Recognition of an EF-Tu-like domain by a helical minibinder

A phenylalanine on a beta strand, with nonpolar side chains nearby and charged ones beyond them, marked the site on the target, a bacterial protein containing a translation elongation factor EF-Tu-like domain.

Target sequence: MIGMLDAIEKEVILGKALVQDIFKVSKVGTIAGCRVTDGLIRRQAKARLIRDAVVVWEGDISSLKRFKEDAAEVRLGFECGISLANFNDLKVGDEIEAFVIERTAATEL

Starting binder, 73 residues: MSAKEFIAFLERLWEENKGKFEDEEDKRNAEEDLRRAKRRLRRLERRGREDPAILRRLNWYALFIFYIYFPNQ

Computed backbone of the complex, before any changes:
């Protein structure tokens, strides 16, 4: 029974980060210097790029860094470096919204 | 660490590592990034107050710039 209900998936919003700086590195691409403004950003999360209240891109996070190390998660009020998979058109003022797809085990629908 | 100390740290890092770049565009970008970081640090220094959030931002900029260009340091 649980195996059939494990196909129920929903989107859970984790947090948002505001892009404050752009860094371009030849072997990595574009890295957004961000501050987490709501909730948290998790490395394994999916991301939306919001510009002028419009979603302009959605995909995977390719890197999340706090300082010198890759970070599993960065929480409200902290800065981080975020790179997005195959997307380099980041601009100061963009928002990155982190979310996950959770599979919910349900006893009844 | 104070803004003045971070500026000196960034200047030392630049002098020690500027000859190690393999890509000239990365070198130009790193120099520009460091120049911008120093301007922010000098502005915060002139405000004359230590705010934990501002100091955290200064620390983040200093270390992050260093490690995006020299990840094995």
């Amino acid at each position: 029974m649980i195996g059939m209900l494990d196909a129920i998936e929903k989107e859970v919003i984790l947090g948002k980060a505001l892009v404050q700086d752009i860094f371009k590195v030849s072997k990595v691409g574009t890295i957004a210097g961000c501050r987490v403004t709501d909730g948290l950003i998790r490395r394994q999360a999916k991301a939306r790029l919001i510009r002028d209240a419009v979603v302009v891109w959605e995909g995977d996070i390719s890197s999340l860094k706090r300082f010198k190390e890759d970070a599993a998660e960065v929480r409200l009020g902290f800065e981080c470096g975020i790179s997005l998979a195959n997307f380099n058109d980041l601009k100061v003022g963009d928002e990155i919204e982190a979310f996950v797809i959770e599979r919910t085990a349900a006893t009844e629908l | 660490m104070s803004a003045k100390e971070f500026i000196a740290f960034l200047e030392r890092l630049w002098e020690e590592n500027k000859g190690k770049f393999e890509d000239e565009e990365d070198k130009r970008n790193a120099e520009e990034d460091l120049r911008r970081a120093k301007r922010r640090l000098r502005r915060l220094e002139r405000r004359g107050r230590e705010d934990p959030a501002i100091l955290r931002r200064l620390n983040w900029y200093a270390l992050f710039i260093f490690y995006i260009y020299f990840p094995n340091q």

That residue, target Phe23, met the binder's second and third helices. All structures and binding outcomes here were predicted by computer, with designs judged by a modelled interface score and nothing measured. Edits name binder residues, and each design was made from and compared with the best so far, called the reference.

1. Asp26Asn+Arg56Lys+Ile68Leu+Tyr69Phe made conservative changes. Asp26 and Tyr69 had hydrogen-bonded to target Ser26 and Lys24 respectively, Arg56 had paired with target Glu79, and Ile68 had touched target Phe23, Val25 and Ile31. Predicted affinity was far lower. No reliable pose emerged, but phenylalanine lacks tyrosine's hydroxyl, so lost hydrogen bonding may have contributed.

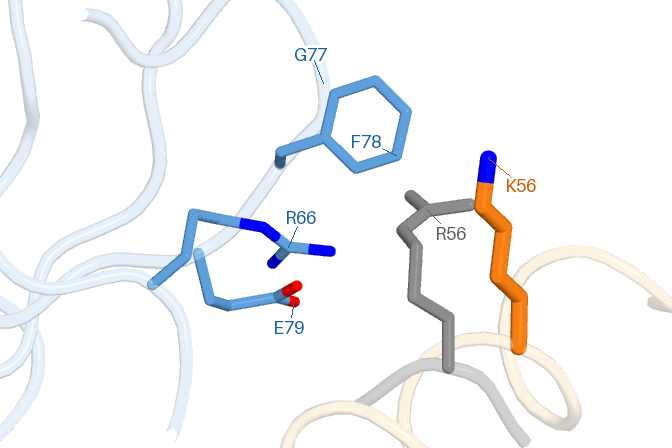
Arg56Lys is overlaid on the reference pose, with the old side chain gray, the new one orange, and target residues including Arg66 and Glu79 blue. Each close-up shows one of several predicted models, with close polar atoms joined by dashes; the text goes by what most predictions agree on, which may be fewer bonds.

2. Arg40Lys+Ile68Lys altered a salt bridge to target Asp21 and the contact with target Phe23, Val25 and Ile31. The design scored far below the reference. Its placement was uncertain, although burying a charge among those nonpolar residues would probably be costly.

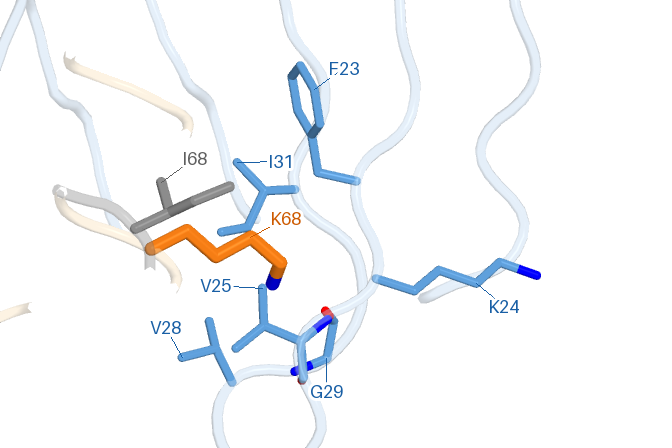
Ile68Lys is overlaid on the reference pose near target Phe23, Val25 and Ile31.

3. Asn29Glu+Asp33Asn+Trp60Ile+Tyr67Phe changed the respective partners of target Lys24, Phe23, Phe67 and Lys68. Trp60 had also hydrogen-bonded to the backbone of target Arg66. The combination was computed to be unfavorable. Without a dependable structure, poorer filling by isoleucine was only one possible cause.

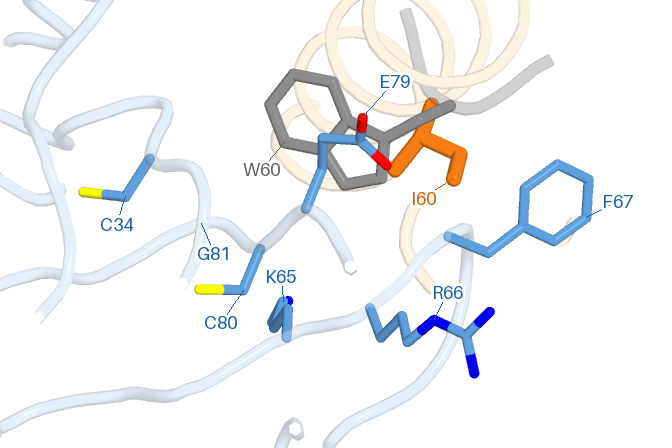
Trp60Ile appears with target Arg66, Phe67, Glu79 and Cys80.

4. Asp26Ser+Asp33Met+Trp60Tyr+Tyr61Lys replaced residues that had touched target Ser26, Phe23, Phe67 and Asp21, respectively. These edits were predicted to diminish binding. The complex was poorly defined, leaving no evidence that lysine could exploit the charge of target Asp21.

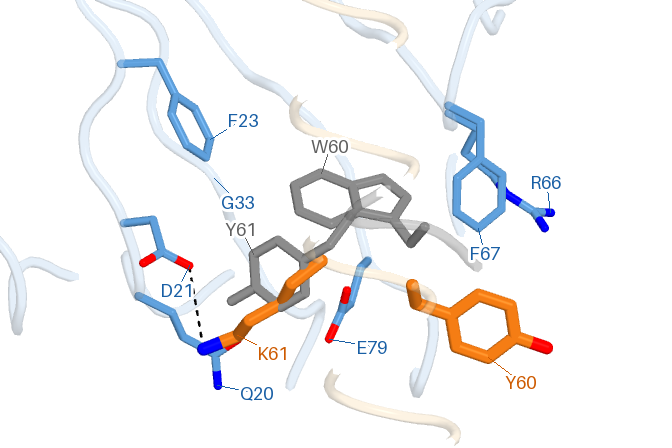
Trp60Tyr+Tyr61Lys is shown with target Asp21, Phe23 and Phe67.

5. Glu22Val+Arg56Thr put neutral residues where the binder had formed salt bridges with target Lys27 and Glu79. The design was inferior by the score. Its geometry remained unsettled, but the loss of either charge pair could have been responsible.

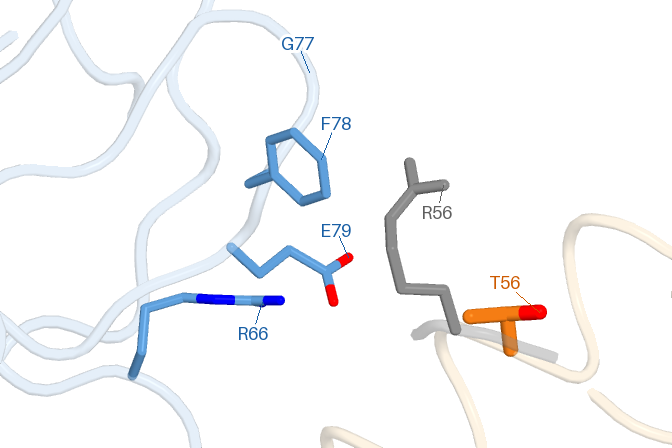
Arg56Thr is drawn with target Arg66 and Glu79.

6. Tyr61Arg+Tyr69Ile exchanged tyrosines that had hydrogen-bonded to target Asp21 and the backbone of target Lys24. Predicted affinity was lower. The binder could not be placed reliably, though isoleucine's inability to keep the backbone bond was a plausible cost.

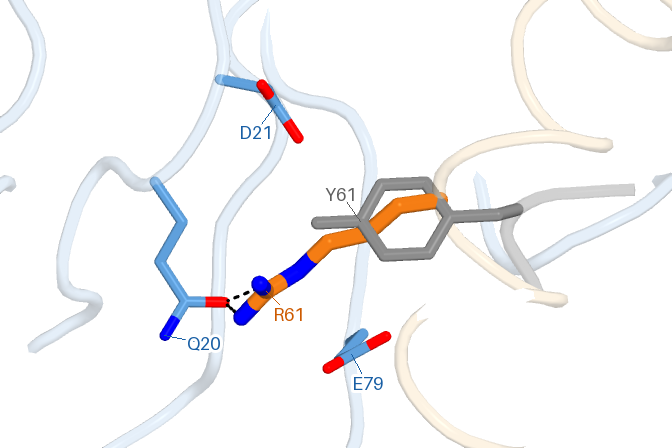
Tyr61Arg appears with target Gln20, Asp21 and Glu79.

7. Trp60Phe+Tyr61Phe changed neighbouring aromatics on helix 3, which had hydrogen-bonded to the target's Arg66 backbone and Asp21. The pair was predicted to boost binding greatly and was carried forward. Both bonds vanished. Phe60 lay against target Phe67, Glu79 and Cys80, Phe61 met target Gln20, Gly33, Cys34 and Glu79, and binder Tyr67 gained contact with target Phe67. Glycine leaves a strand's surface open, so a plain ring may have fitted well over target Gly33, but neither edit was tested alone.

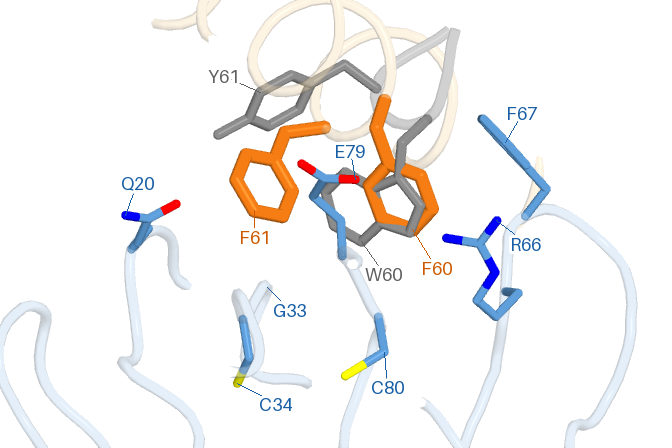
Trp60Phe+Tyr61Phe is shown with target Gly33, Cys34, Phe67 and Glu79.

8. Ala53Glu+Ala62Gly altered helix 3 positions that had no persistent contact with the target. The design scored above the reference and replaced it. Neither new residue engaged the target, while binder Phe61 gained target Phe23 and binder Phe64 lost target Lys65. These shifts did not clearly explain the gain.

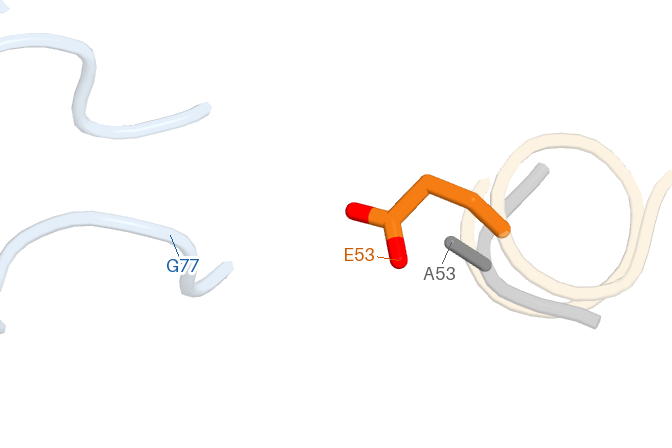
Ala53Glu is drawn with target Gly77.

9. Phe60Ala+Tyr67Gln removed rings that had both rested on target Phe67, with Tyr67 also reaching target Lys68. Predicted affinity fell sharply. No trustworthy pose resulted, but stripping the aromatic cover from this target loop was a likely cause.

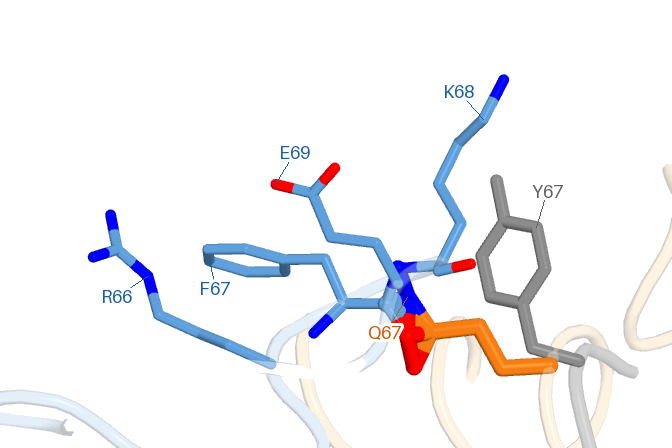
Tyr67Gln appears with target Phe67 and Lys68.

10. Asp33His+Phe60Trp changed a helix 2 neighbour of target Phe23 and the ring touching target Arg66, Phe67, Glu79 and Cys80. Predicted binding was essentially unchanged, and the reference stayed. His33 hydrogen-bonded to the target's Asp21 and Ile22 backbone, and Trp60 to its Arg66 backbone. However, binder Asp23 and Arg36 lost their bonds to target Ser26 and Ile22, so gains and losses may have cancelled.

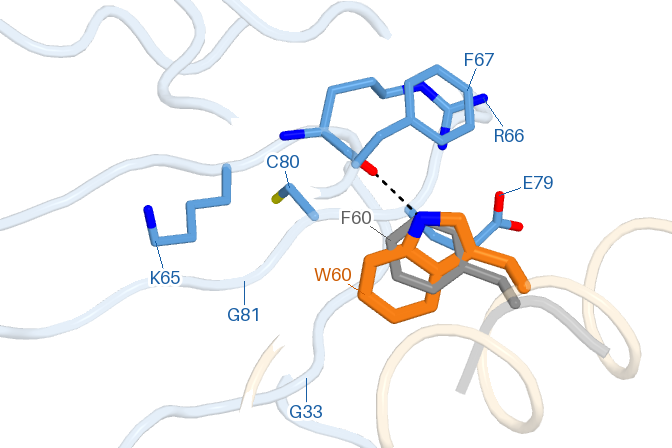
Phe60Trp is shown with target Arg66, Glu79 and Cys80.

11. Arg57His+Phe61Asp replaced an arginine beside target Arg35 and Glu79, and the ring spanning target Phe23, Gly33 and Cys34. The change was computed to be highly unfavorable. His57 only grazed target Gly77 and Glu79, and Asp61 held no lasting contact. Lost packing, with a new acid near an acidic part of the target, probably outweighed any relief of repulsion between the arginines.

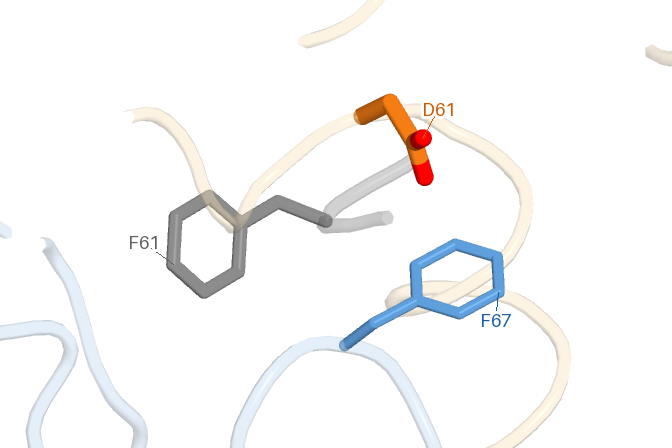
Phe61Asp is drawn with target Phe67, with the old binder overlaid on the new pose.

12. Ala3Val+Asp33His+Arg49Asp+Phe60Trp revisited the partners of target Phe23 and Phe67 from design 10, adding edits at helix 1 and loop positions outside the interface. It scored far below the reference. His33 bonded as before, but Trp60 lacked its backbone bond, and binder Arg40 lost its salt bridge to target Asp21. The comparison implicated Ala3Val, Arg49Asp or both, perhaps acting through the binder's fold or charge.

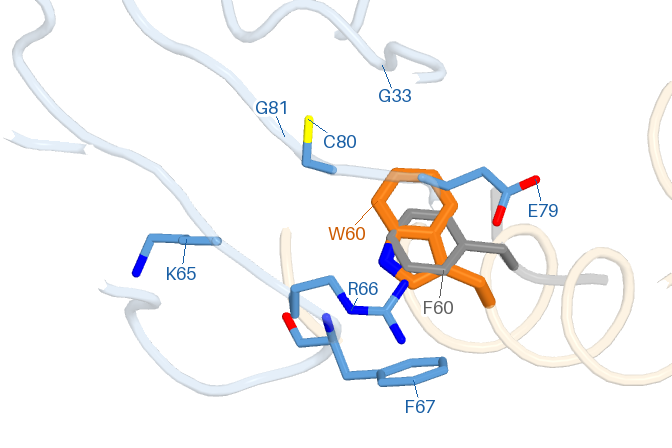
Phe60Trp appears with target Phe67, Glu79 and Cys80.

13. Arg40Ile+Arg57Asn+Phe61Val+Gln73Ile changed, in order, a salt bridge to target Asp21, packing against target Arg35 and Glu79, the ring over target Gly33, and a glancing contact with target Lys68. The design was markedly inferior by the score. Its pose was unresolved, leaving the missing charge pair and smaller side chain at 61 as possible causes.

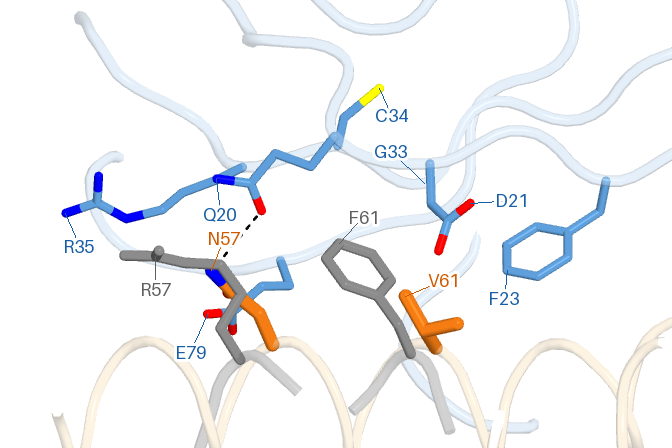
Arg57Asn+Phe61Val is shown with target Gly33, Cys34, Arg35 and Glu79.

14. Phe60Tyr+Phe64Tyr added hydroxyls to rings that shared target Phe67, with Phe64 also touching target Phe23, Ile31 and Gly81. Predicted affinity was much lower. Tyr60 retained only target Phe67, while Tyr64 bonded to the target's Gly81 backbone but left its Phe23 and Phe67. Accommodating the polar groups apparently cost more in packing than the bond repaid.

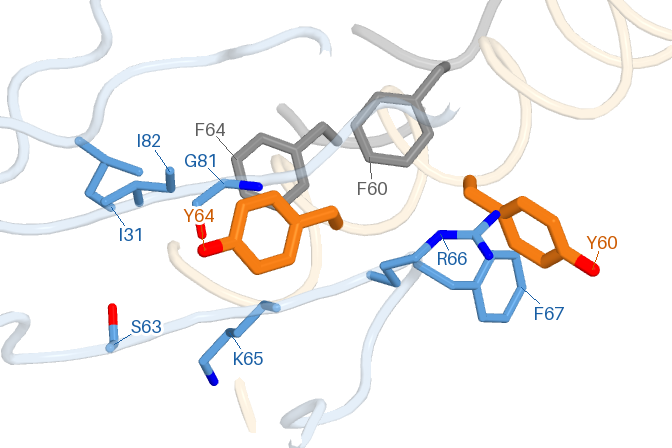
Phe60Tyr+Phe64Tyr is drawn with target Ile31, Phe67 and Gly81.

15. Phe60His+Phe61Tyr placed more polar rings where the binder had covered target Phe67, Cys80, Gly33 and Cys34. The edits were predicted to diminish binding severely. No dependable arrangement was found, but the outcome suggested that aromatic character alone was insufficient here.

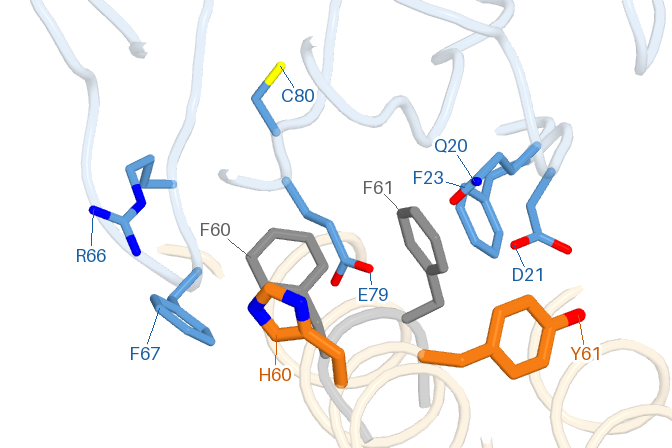
Phe60His+Phe61Tyr appears with target Asp21, Phe23, Phe67 and Glu79.

16. Phe6Ile+Asn17Tyr+Phe64Met+Ile68Val combined edits away from the interface, on helix 1, with changes to residues that had both touched target Phe23 and Ile31. Superior by the score, this design became the reference. Met64 met target Phe23 and Gly33, Val68 kept isoleucine's partners, and binder Phe61 lost target Phe23. Flexible methionine and compact valine may have fitted better, although the helix 1 edits, still out of contact, could have contributed.

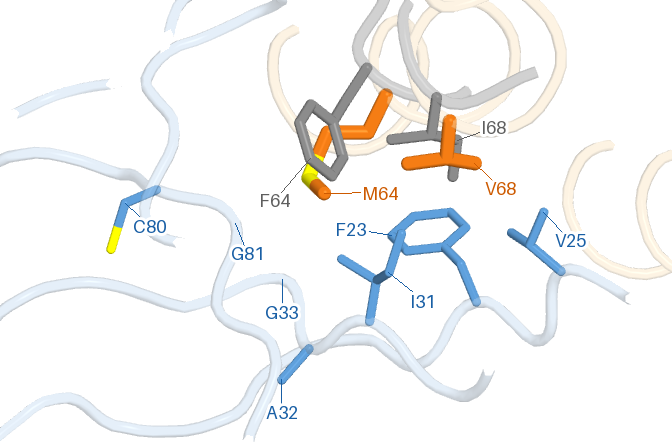
Phe64Met+Ile68Val is shown with target Phe23, Val25, Ile31 and Gly33.

17. Phe60His+Met64Phe changed the ring against target Phe67 and Cys80 and restored phenylalanine where methionine had touched target Phe23 and Gly33. The result was computed to be strongly unfavorable. The pose was uncertain, but because earlier references had accommodated Phe64, the smaller, more polar histidine was the likelier cause.

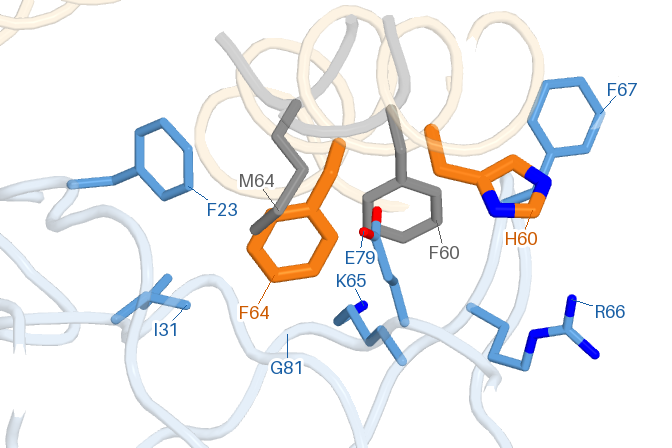
Phe60His+Met64Phe is drawn with target Phe23, Ile31, Phe67 and Glu79.

Design 16 was the best overall, with predicted affinity far above that of the start. It carried Phe6Ile+Asn17Tyr+Ala53Glu+Trp60Phe+Tyr61Phe+Ala62Gly+Phe64Met+Ile68Val.

Final sequence: MSAKEIIAFLERLWEEYKGKFEDEEDKRNAEEDLRRAKRRLRRLERRGREDPEILRRLNFFGLMIFYVYFPNQ

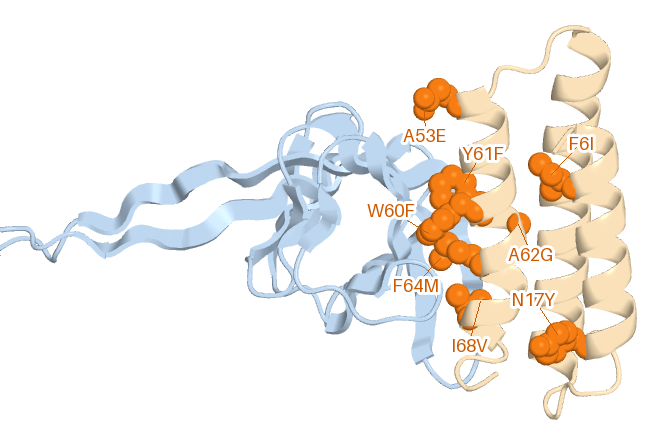
The final complex shows the target in pale blue and the binder in pale orange, with side chains that differ from the start as orange spheres.

The predictions favored a nonpolar face on binder helix 3. This meant phenylalanine at 60 against target Phe67 and Cys80, phenylalanine at 61 over target Gly33 and Cys34, and methionine at 64 with valine at 68 around target Phe23. Tryptophan at 60, phenylalanine at 64 and isoleucine at 68 were workable in some combinations, and binder Tyr67 covered the target's Phe67 and Lys68 loop.

Around this face, the favored designs kept a polar rim. Binder Asp26, Asn29 and Tyr69 hydrogen-bonded to the target's Lys24 to Ser26 segment, Arg36 and Arg40 paired with target Asp21, and Arg56 paired with target Glu79. The predictions disfavored designs with small side chains, histidine or tyrosine at 60, charge at 61 or 68, or rim salt bridges removed, although these edits always came in combinations. On the whole, they favored close nonpolar packing at the centre over additional hydrogen bonds there.